Our target is a bacterial toxin, or possibly one domain of it: MASYKLSSAAESDLKRIWFRGLDEFGETQADAYYYRFIERFEQLAEQPYIAPAVDDIRQGYRRAVCGVDNIYYRIHGDSIKIMRVLGRQDAQLNL

We start from this antibody Fv, with residues numbered sequentially along each chain: VH: EVQLVESGGGLVQPGGSLRLSCAASGFKFEGSNDHWVRQAPGKGLEWVAVIDTDDGSTAYADSVKGRFTISADTSKNTAYLQMNSLRAEDTAVYYCARINLSLFGSPAYWGQGTLVTVSS VL: DIQMTQSPSSLSASVGDRVTITCRASQDIYRLLAWYQQKPGKAPKLLIYSAKKLASGVPSRFSGSGSGTDFTLTISSLQPEDFATYYCQQNRETPFTFGQGTKVEIK

Folding the sequences together gives this model.
Amino acid sequence: MASYKLSSAAESDLKRIWFRGLDEFGETQADAYYYRFIERFEQLAEQPYIAPAVDDIRQGYRRAVCGVDNIYYRIHGDSIKIMRVLGRQDAQLNL
Amino acid sequence: EVQLVESGGGLVQPGGSLRLSCAASGFKFEGSNDHWVRQAPGKGLEWVAVIDTDDGSTAYADSVKGRFTISADTSKNTAYLQMNSLRAEDTAVYYCARINLSLFGSPAYWGQGTLVTVSS
Amino acid sequence: DIQMTQSPSSLSASVGDRVTITCRASQDIYRLLAWYQQKPGKAPKLLIYSAKKLASGVPSRFSGSGSGTDFTLTISSLQPEDFATYYCQQNRETPFTFGQGTKVEIK
Repeated sequence: MASYKLSSAAESDLKRIWFRGLDEFGETQADAYYYRFIERFEQLAEQPYIAPAVDDIRQGYRRAVCGVDNIYYRIHGDSIKIMRVLGRQDAQLNL
Repeated sequence: EVQLVESGGGLVQPGGSLRLSCAASGFKFEGSNDHWVRQAPGKGLEWVAVIDTDDGSTAYADSVKGRFTISADTSKNTAYLQMNSLRAEDTAVYYCARINLSLFGSPAYWGQGTLVTVSS
Repeated sequence: DIQMTQSPSSLSASVGDRVTITCRASQDIYRLLAWYQQKPGKAPKLLIYSAKKLASGVPSRFSGSGSGTDFTLTISSLQPEDFATYYCQQNRETPFTFGQGTKVEIK
């Protein structure tokens, strides 16, 4: 059983990204992008080691790409935890 | 397969204490937020509290602040609601709930509820 | 806190009727509004999420509309199993507040 969970910061990151997408591109595109993240989280849960480690940024983190944003996550046994979802500049400021 | 089970309800005197548990199992997405919602007999739904199991942050409804404490044990996938200084108006069925991320963070998973009765 | 005001508080209707319930938020919640159905002795059941989207297994006679502050739940042709209490809830920010509920009763 492959599973994932989100930190409260990552949940907030998704809402922020969705609000921004709604303002800039409209509902259809914002929803589609949101579901790309859900699908990506499921893929990472199935193959936790497919994305490279980024210990030089934050020890124990791995970084995967989704669109113009990065998913930062850790591996916890049989599951993963999504820690943040950030664009390039956001990662430099928030990690 | 997905399941939330509340326990710990019962009869307690005003001023007393009670601890509720919410055990979760079968989640593909486990969520960081465990919520409690209550419903007094014949009344509507009232949100009570939430905990972020990652950073321990909490939020409470004004009606319970200072009296109720939410906590979690992630190793047991269980959230707790410690209820102190209970009053008659705290009499309710207490539900735990979890959000579904695919549904834009809507509380979609609910337990069966556990009844708390505060009465002399 | 975001206050949710629901109306009517109760209504009587016959099988086959079109039923409309409204919900107003005290501030902009975009589309982050859910509708729940609750029958006596049971936990709430999610019907509509994101104001307009049907939850899995919910009949198509249920529909939701609105954004911002004003929202509507519609049952196009009321069925015997639809007699219940309905709640709206915002999930923009904690506390995830509920409307007061609308009891739909058989006429």

The site has two parts. One is the toxin's N-terminal strand and the loop after it, including Tyr4, Lys5, Leu6 and Ser8, with Lys81 nearby. The other is a helical surface bearing Glu11, Trp18, Phe19, Glu27, Asp31, Tyr34, Tyr35, Ile38 and Glu42.

Everything I say about binding comes from computed structures and outcomes, and none of it is measured. Each candidate is built on the best design so far, which I call the template, and is compared with it.

## Candidate 1: heavy-chain 33

We begin with heavy-chain asparagine 33 to methionine, a swap predicted to be deleterious. In the template, this CDR-H1 asparagine hydrogen-bonds to the toxin's Glu11. Methionine has no side-chain donor to offer a carboxylate, which may be the trouble, though the candidate yields no reliable pose to inspect. We keep the starting design.

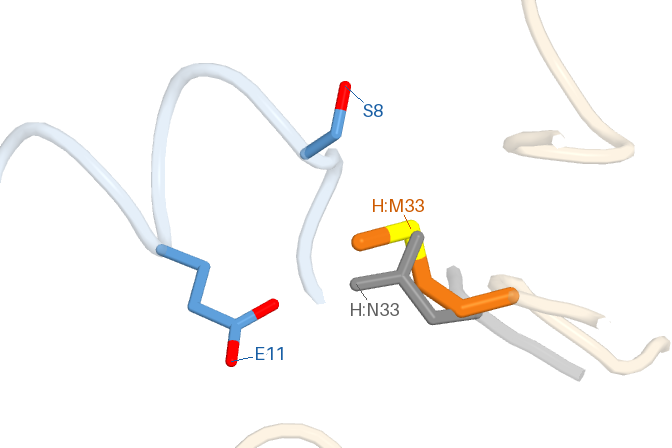
Heavy-chain asparagine 33 to methionine near toxin Ser8 and Glu11, with the old side chain gray, the new one orange and target residues blue. These views use one predicted model apiece and draw its polar contacts as dashes; the text counts only contacts that most of the models share.

## Candidate 2: heavy-chain 31

In the same loop, we take heavy-chain glycine 31 to serine, and the predicted effect is beneficial. Glycine only grazes the toxin's Lys5 and Glu11, while serine forms a hydrogen bond to Glu11. A small hydroxyl seems a good match for that acid. This becomes the template.

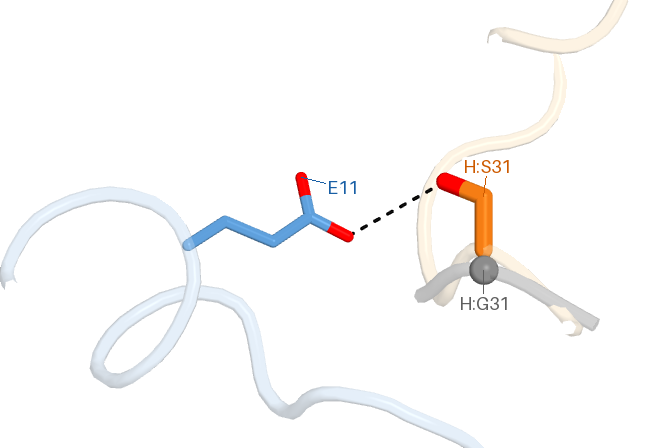
Heavy-chain glycine 31 to serine, shown with toxin Glu11.

## Candidate 3: heavy-chain 55 and light-chain 52

Here we combine heavy-chain aspartate 55 to glutamate with light-chain lysine 52 to serine. The pair is predicted to be beneficial. In CDR-H2, the aspartate has no lasting target contact, but the longer glutamate rests against toxin Ser8, and heavy-chain Asp54 gains a hydrogen bond to that serine's backbone.

The light chain, meanwhile, gives up the Lys52 salt bridge to toxin Glu27, along with contacts from its Arg31 to Trp18 and its Asn91 to Lys15. We cannot apportion the credit, but that salt bridge appears dispensable. Both swaps go forward.

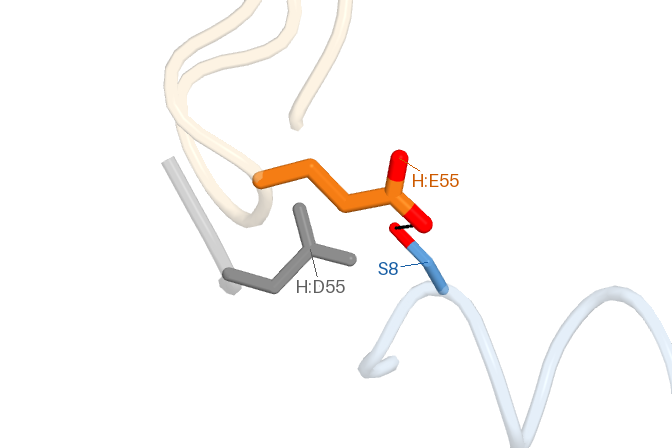
Heavy-chain aspartate 55 to glutamate, shown with toxin Ser8.

## Candidate 4: heavy-chain 29

What about heavy-chain phenylalanine 29 to tyrosine? It is predicted to be deleterious. The phenylalanine lies against the toxin's Tyr4 and Leu6, and tyrosine retains only Tyr4. Perhaps the added hydroxyl is awkward in these largely nonpolar surroundings. Phenylalanine stays.

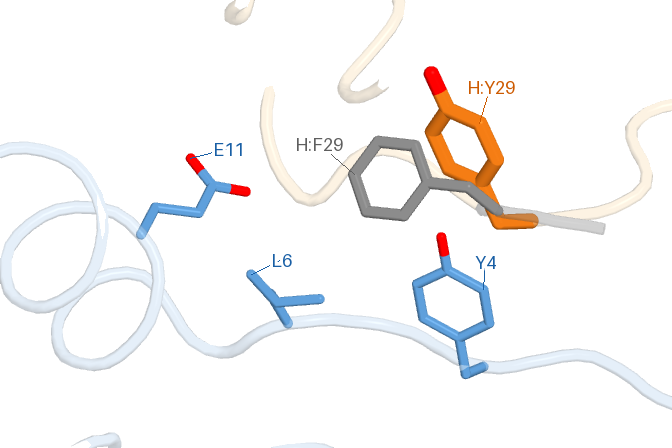
Heavy-chain phenylalanine 29 to tyrosine, shown with toxin Tyr4, Leu6 and Glu11.

## Candidate 5: heavy-chain 30 and 101

Now take heavy-chain glutamate 30 to tryptophan and leucine 101 to serine. Together they are predicted to be strongly deleterious. In the template, Glu30 pairs backbone to backbone with toxin Tyr4 and leans on Lys5. Leu101, in CDR-H3, nestles among the toxin's Tyr4, Leu6, Ile38 and Phe41, with a backbone hydrogen bond to Tyr34.

The candidate has no dependable pose. Serine could leave that hydrophobic patch unfilled, or tryptophan could crowd the strand. We take neither.

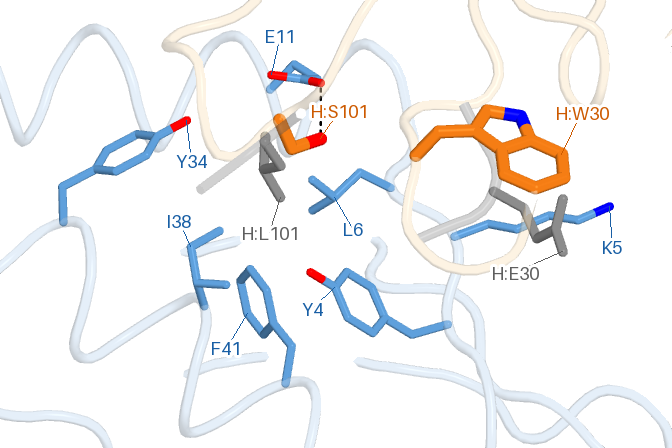
Heavy-chain leucine 101 to serine and glutamate 30 to tryptophan, with toxin residues including Tyr4, Lys5, Leu6, Ile38 and Phe41.

## Candidate 6: heavy-chain 101

With heavy-chain leucine 101 to tyrosine alone, the prediction is strongly deleterious. Tyrosine keeps the toxin's Tyr4, Leu6 and Tyr34 as partners and even hydrogen-bonds to Glu11, but it leaves Ile38 and Phe41. Heavy-chain Lys28 and Phe29 also lose their packing on toxin Met1 and Leu6, respectively. I infer that the ring fits poorly, and that one extra hydrogen bond cannot compensate. The template stands.

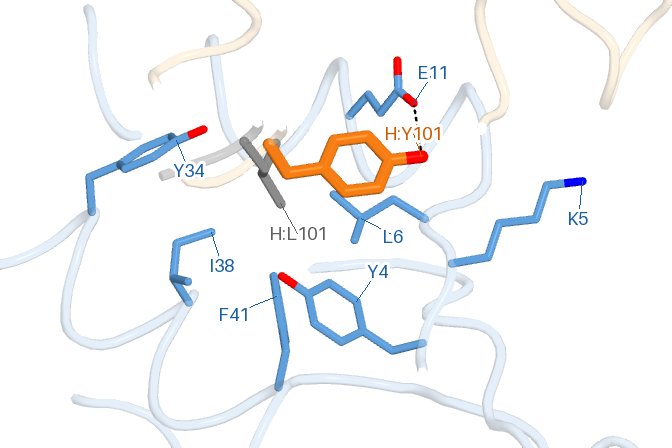
Heavy-chain leucine 101 to tyrosine, with toxin residues including Tyr4, Leu6, Glu11, Ile38 and Phe41.

## Candidate 7: heavy-chain 101

Next comes heavy-chain leucine 101 to glycine, which is predicted to be highly deleterious. The model cannot place the antibody with confidence. Glycine removes the whole side chain from the toxin's hydrophobic patch, probably leaving a hollow and loosening the loop. We retain leucine.

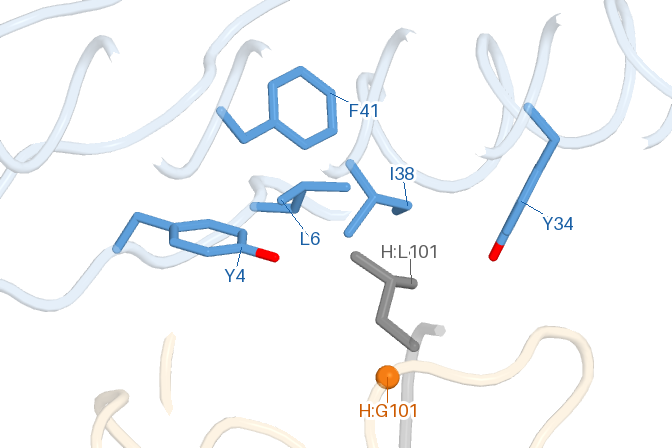
Heavy-chain leucine 101 to glycine, laid onto the template's pose, with toxin Tyr4, Leu6, Tyr34, Ile38 and Phe41.

## Candidate 8: light-chain 32

For light-chain leucine 32 to isoleucine, the predicted effect is strongly deleterious. This CDR-L1 leucine sits against the toxin's Trp18 and Phe19. Isoleucine holds neither, and heavy-chain Phe104 also loses its packing on toxin Tyr35. The two side chains are isomers, so shape is the likely explanation: branching closer to the backbone may keep isoleucine from reaching the rings. We set it aside.

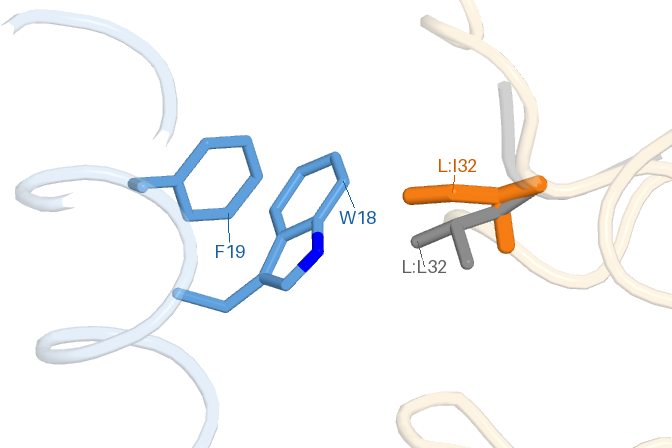
Light-chain leucine 32 to isoleucine, shown with toxin Trp18 and Phe19.

## Candidate 9: heavy-chain 26

Changing heavy-chain glycine 26 to alanine is predicted to be deleterious. Glycine just brushes toxin Met1, and alanine makes no steady contact. Elsewhere, heavy-chain Ser31 and Asn33 regain hydrogen bonds to Glu11 that have lapsed in this template, while CDR-H2 loses contacts with Ser8 and Leu101 slips off Tyr4. This mixed picture does not explain the result, although the loop may need glycine's backbone freedom. The template is unchanged.

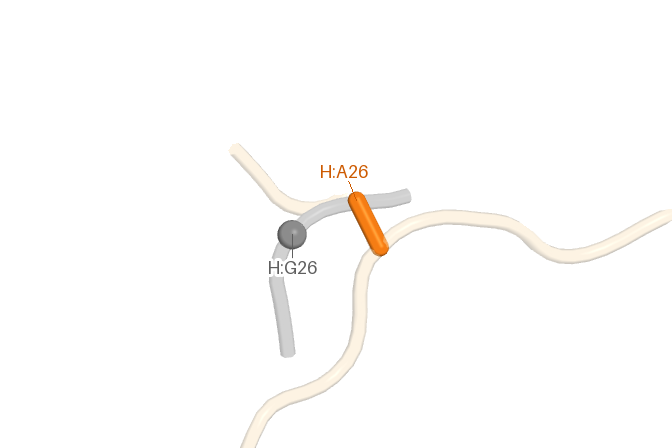
Heavy-chain glycine 26 to alanine, with no target residue close enough to draw.

## Candidate 10: heavy-chain 32 and 55

We pair heavy-chain serine 32 to arginine with heavy-chain glutamate 55 to serine, and the combination is predicted to be strongly deleterious. Position 32 only skims the toxin's Leu6 and Glu11 with either residue, so arginine gains no salt bridge. At 55, packing on toxin Ser8 fades to a glancing touch. These small changes hardly account for so large a drop, and neither swap is kept.

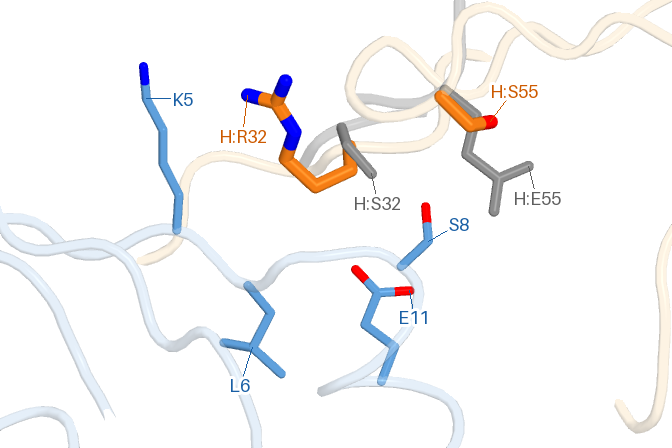
Heavy-chain serine 32 to arginine and glutamate 55 to serine, with toxin Lys5, Leu6, Ser8 and Glu11.

## Candidate 11: heavy-chain 102 and light-chain 49

This candidate has heavy-chain serine 102 to alanine and light-chain tyrosine 49 to tryptophan. Its predicted outcome is highly deleterious. Both original residues sit at the edge of toxin Tyr35, and the serine also grazes Ile38. Such light contacts explain little, and we get no trustworthy pose. A bulkier framework residue at 49 might disturb the neighboring loops, but that is conjecture. We stay with the template.

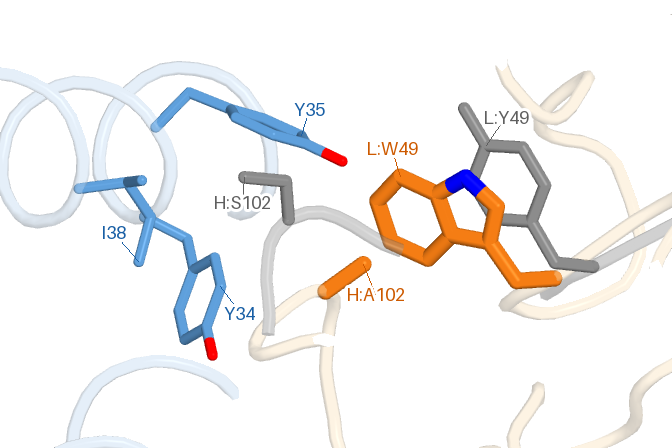
Heavy-chain serine 102 to alanine and light-chain tyrosine 49 to tryptophan, with toxin Tyr34, Tyr35 and Ile38.

## Candidate 12: heavy-chain 30 and 102

Consider heavy-chain glutamate 30 to proline with serine 102 to tryptophan. These swaps are predicted to be strongly deleterious, and no convincing pose emerges. Proline restricts the backbone and lacks an amide hydrogen, so it could upset the pairing with toxin Tyr4. Tryptophan might equally be too broad beside the toxin's Tyr35 and Ile38. Both are dropped.

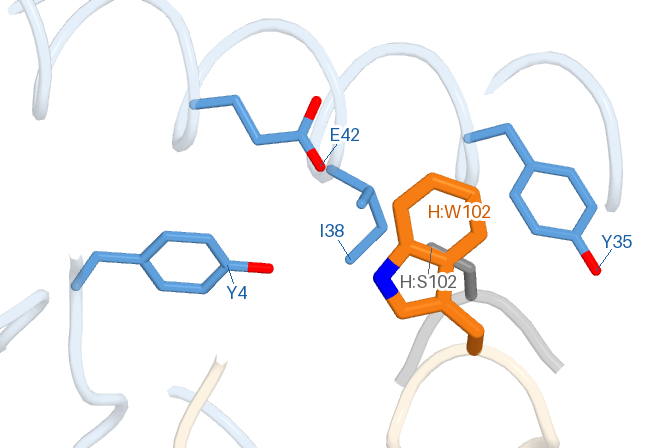
Heavy-chain serine 102 to tryptophan, shown with toxin Tyr4, Tyr35, Ile38 and Glu42.

## Candidate 13: heavy-chain 101

Heavy-chain leucine 101 to lysine is predicted to be strongly deleterious. The pose is uncertain, but the swap would put a charge where leucine meets the toxin's Tyr4, Leu6, Ile38 and Phe41. Taken with tyrosine and glycine, this suggests a need for a medium-sized, nonpolar side chain. Leucine remains.

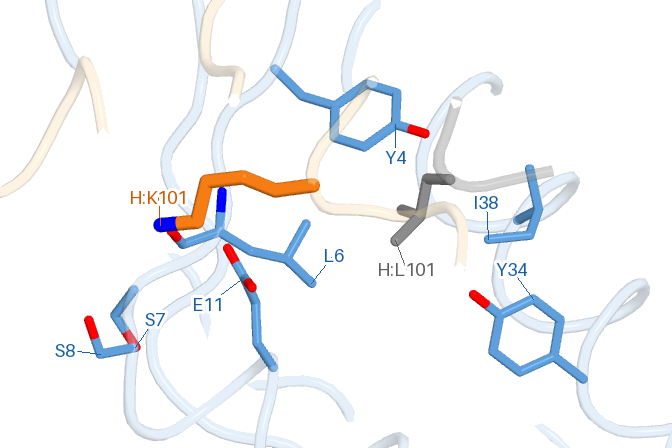
Heavy-chain leucine 101 to lysine, laid onto the template's pose, with toxin residues including Tyr4, Leu6, Glu11 and Ile38.

## Candidate 14: heavy-chain 52 and 101

Now heavy-chain aspartate 52 to methionine accompanies leucine 101 to lysine. The result is predicted to be highly deleterious, again without a reliable pose. Asp52 makes only a faint contact with toxin Ser8 in this template. Since lysine alone already brings a large predicted loss, we learn only that methionine does not rescue it. Nothing carries forward.

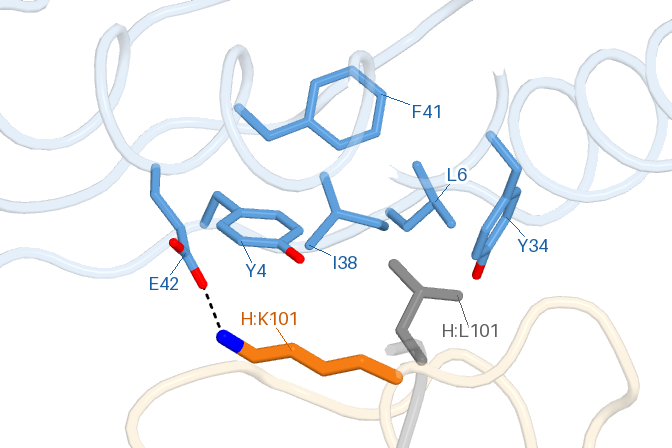
Heavy-chain leucine 101 to lysine, shown with toxin Tyr4, Leu6, Tyr34, Ile38, Phe41 and Glu42.

## Candidate 15: heavy-chain 32

When we take heavy-chain serine 32 to aspartate, the predicted effect is deleterious. Where serine skims the toxin's Leu6 and Glu11, aspartate forms salt bridges with Lys5 and Lys81. Heavy-chain Glu30 also bridges to Lys5, but Phe29 shifts from toxin Leu6 to Glu42, and Asp54 loses contacts with Ser7 and Ser8.

The contacts give no clear cause. Perhaps this spot beside the strand suits a small neutral residue better than either charge. We keep serine.

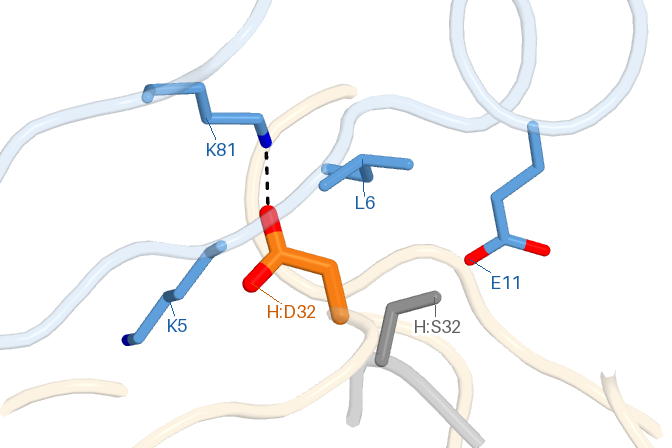
Heavy-chain serine 32 to aspartate, shown with toxin Lys5, Leu6, Glu11 and Lys81.

## Candidate 16: heavy-chain 30 and 102

Here the swaps are heavy-chain glutamate 30 to glycine and serine 102 to arginine. Together they are predicted to be strongly beneficial. Glycine gives up the packing on toxin Lys5 but makes backbone hydrogen bonds with both Tyr4 and Leu6, perhaps because its flexibility lets the loop follow the strand. Arginine turns a marginal position into a busy one, lying along toxin Ile38, forming a salt bridge with Glu42 and making a backbone hydrogen bond to Tyr35.

Around them, heavy-chain Ser31 recovers its bond to Glu11, Phe29 trades Leu6 for Ser3 and Glu42, and Asp54 lets go of Ser7 and Ser8. Neither swap is tested alone, so the credit belongs to the pair. This is our new template.

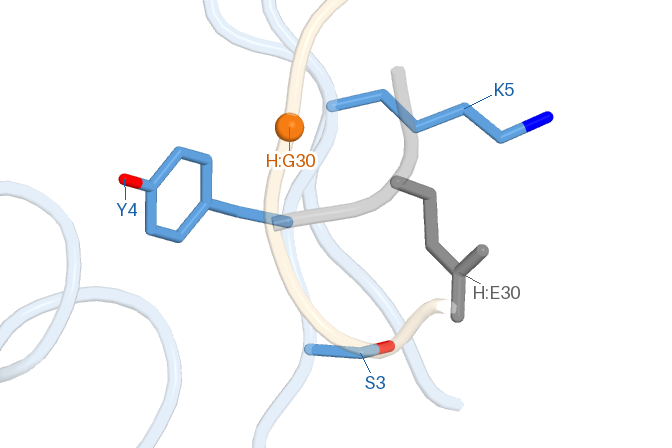
Heavy-chain glutamate 30 to glycine, shown with toxin Ser3, Tyr4 and Lys5.

## Candidate 17: heavy-chain 28 and 33

Combining heavy-chain lysine 28 to threonine with asparagine 33 to methionine is predicted to be deleterious. Threonine preserves the backbone pairing with toxin Tyr4 but loses lysine's packing on Ala2 and Ser3. Methionine rests on toxin Ser8, whereas asparagine hydrogen-bonds to both Ser8 and Glu11. That echoes candidate 1, although either swap could contribute here. The template holds.

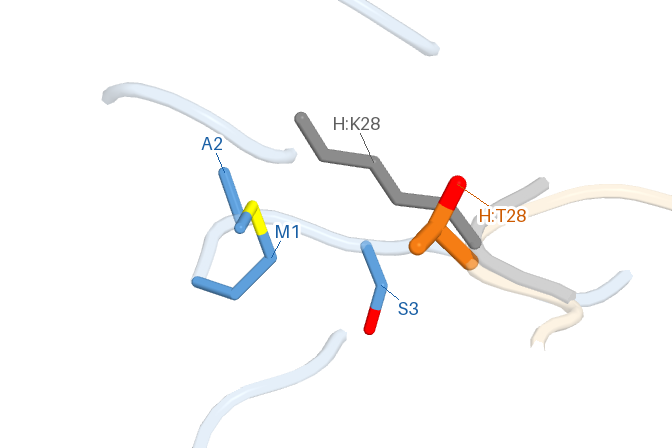
Heavy-chain lysine 28 to threonine, shown with toxin Met1, Ala2 and Ser3.

The best design overall is therefore candidate 16: VH: EVQLVESGGGLVQPGGSLRLSCAASGFKFGSSNDHWVRQAPGKGLEWVAVIDTDEGSTAYADSVKGRFTISADTSKNTAYLQMNSLRAEDTAVYYCARINLRLFGSPAYWGQGTLVTVSS VL: DIQMTQSPSSLSASVGDRVTITCRASQDIYRLLAWYQQKPGKAPKLLIYSASKLASGVPSRFSGSGSGTDFTLTISSLQPEDFATYYCQQNRETPFTFGQGTKVEIK

It carries heavy-chain Gly30, Ser31, Glu55 and Arg102, plus light-chain Ser52. Its modelled interface is confident, and it is predicted to be a large improvement on the start.

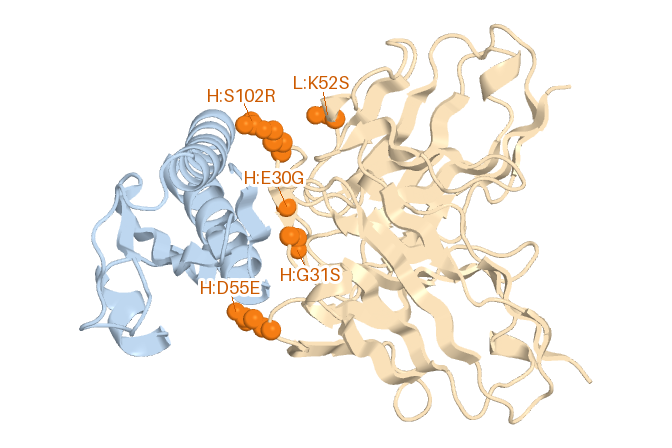
The whole final complex, with the target pale blue, the binder pale orange and side chains that differ from the start as orange spheres.

So what does this toxin want? Along its N-terminal strand, the predictions favor backbone pairing from heavy-chain Lys28, Gly30 and Ser32, with Phe29 packed alongside. Its Ser8 and Glu11 suit small polar partners, here heavy-chain Ser31, Asn33 and Asp52, while Asp54 meets its Lys5 and Lys81.

The predictions also favor leucine at heavy-chain 101, against toxin Tyr4 and Leu6, and leucine at light-chain 32, against Trp18 and Phe19. Heavy-chain Phe104 and light-chain Tyr30, neither of them varied, add aromatic packing on the helices. Positive side chains meet the toxin's acids: heavy-chain Arg102, favored together with Gly30, reaches Glu42, and light-chain Arg31 and Lys53 cover Glu27 and Asp31 between them.

On the heavy chain, the predictions argue against glycine, tyrosine or lysine at 101, methionine at 33, aspartate at 32, tyrosine at 29 and alanine at 26. On the light chain, they argue against isoleucine at 32. Above all, they favor preserving the fit of those two leucines and the pairing along the strand, since an added hydrogen bond or salt bridge does not by itself ensure a better predicted design.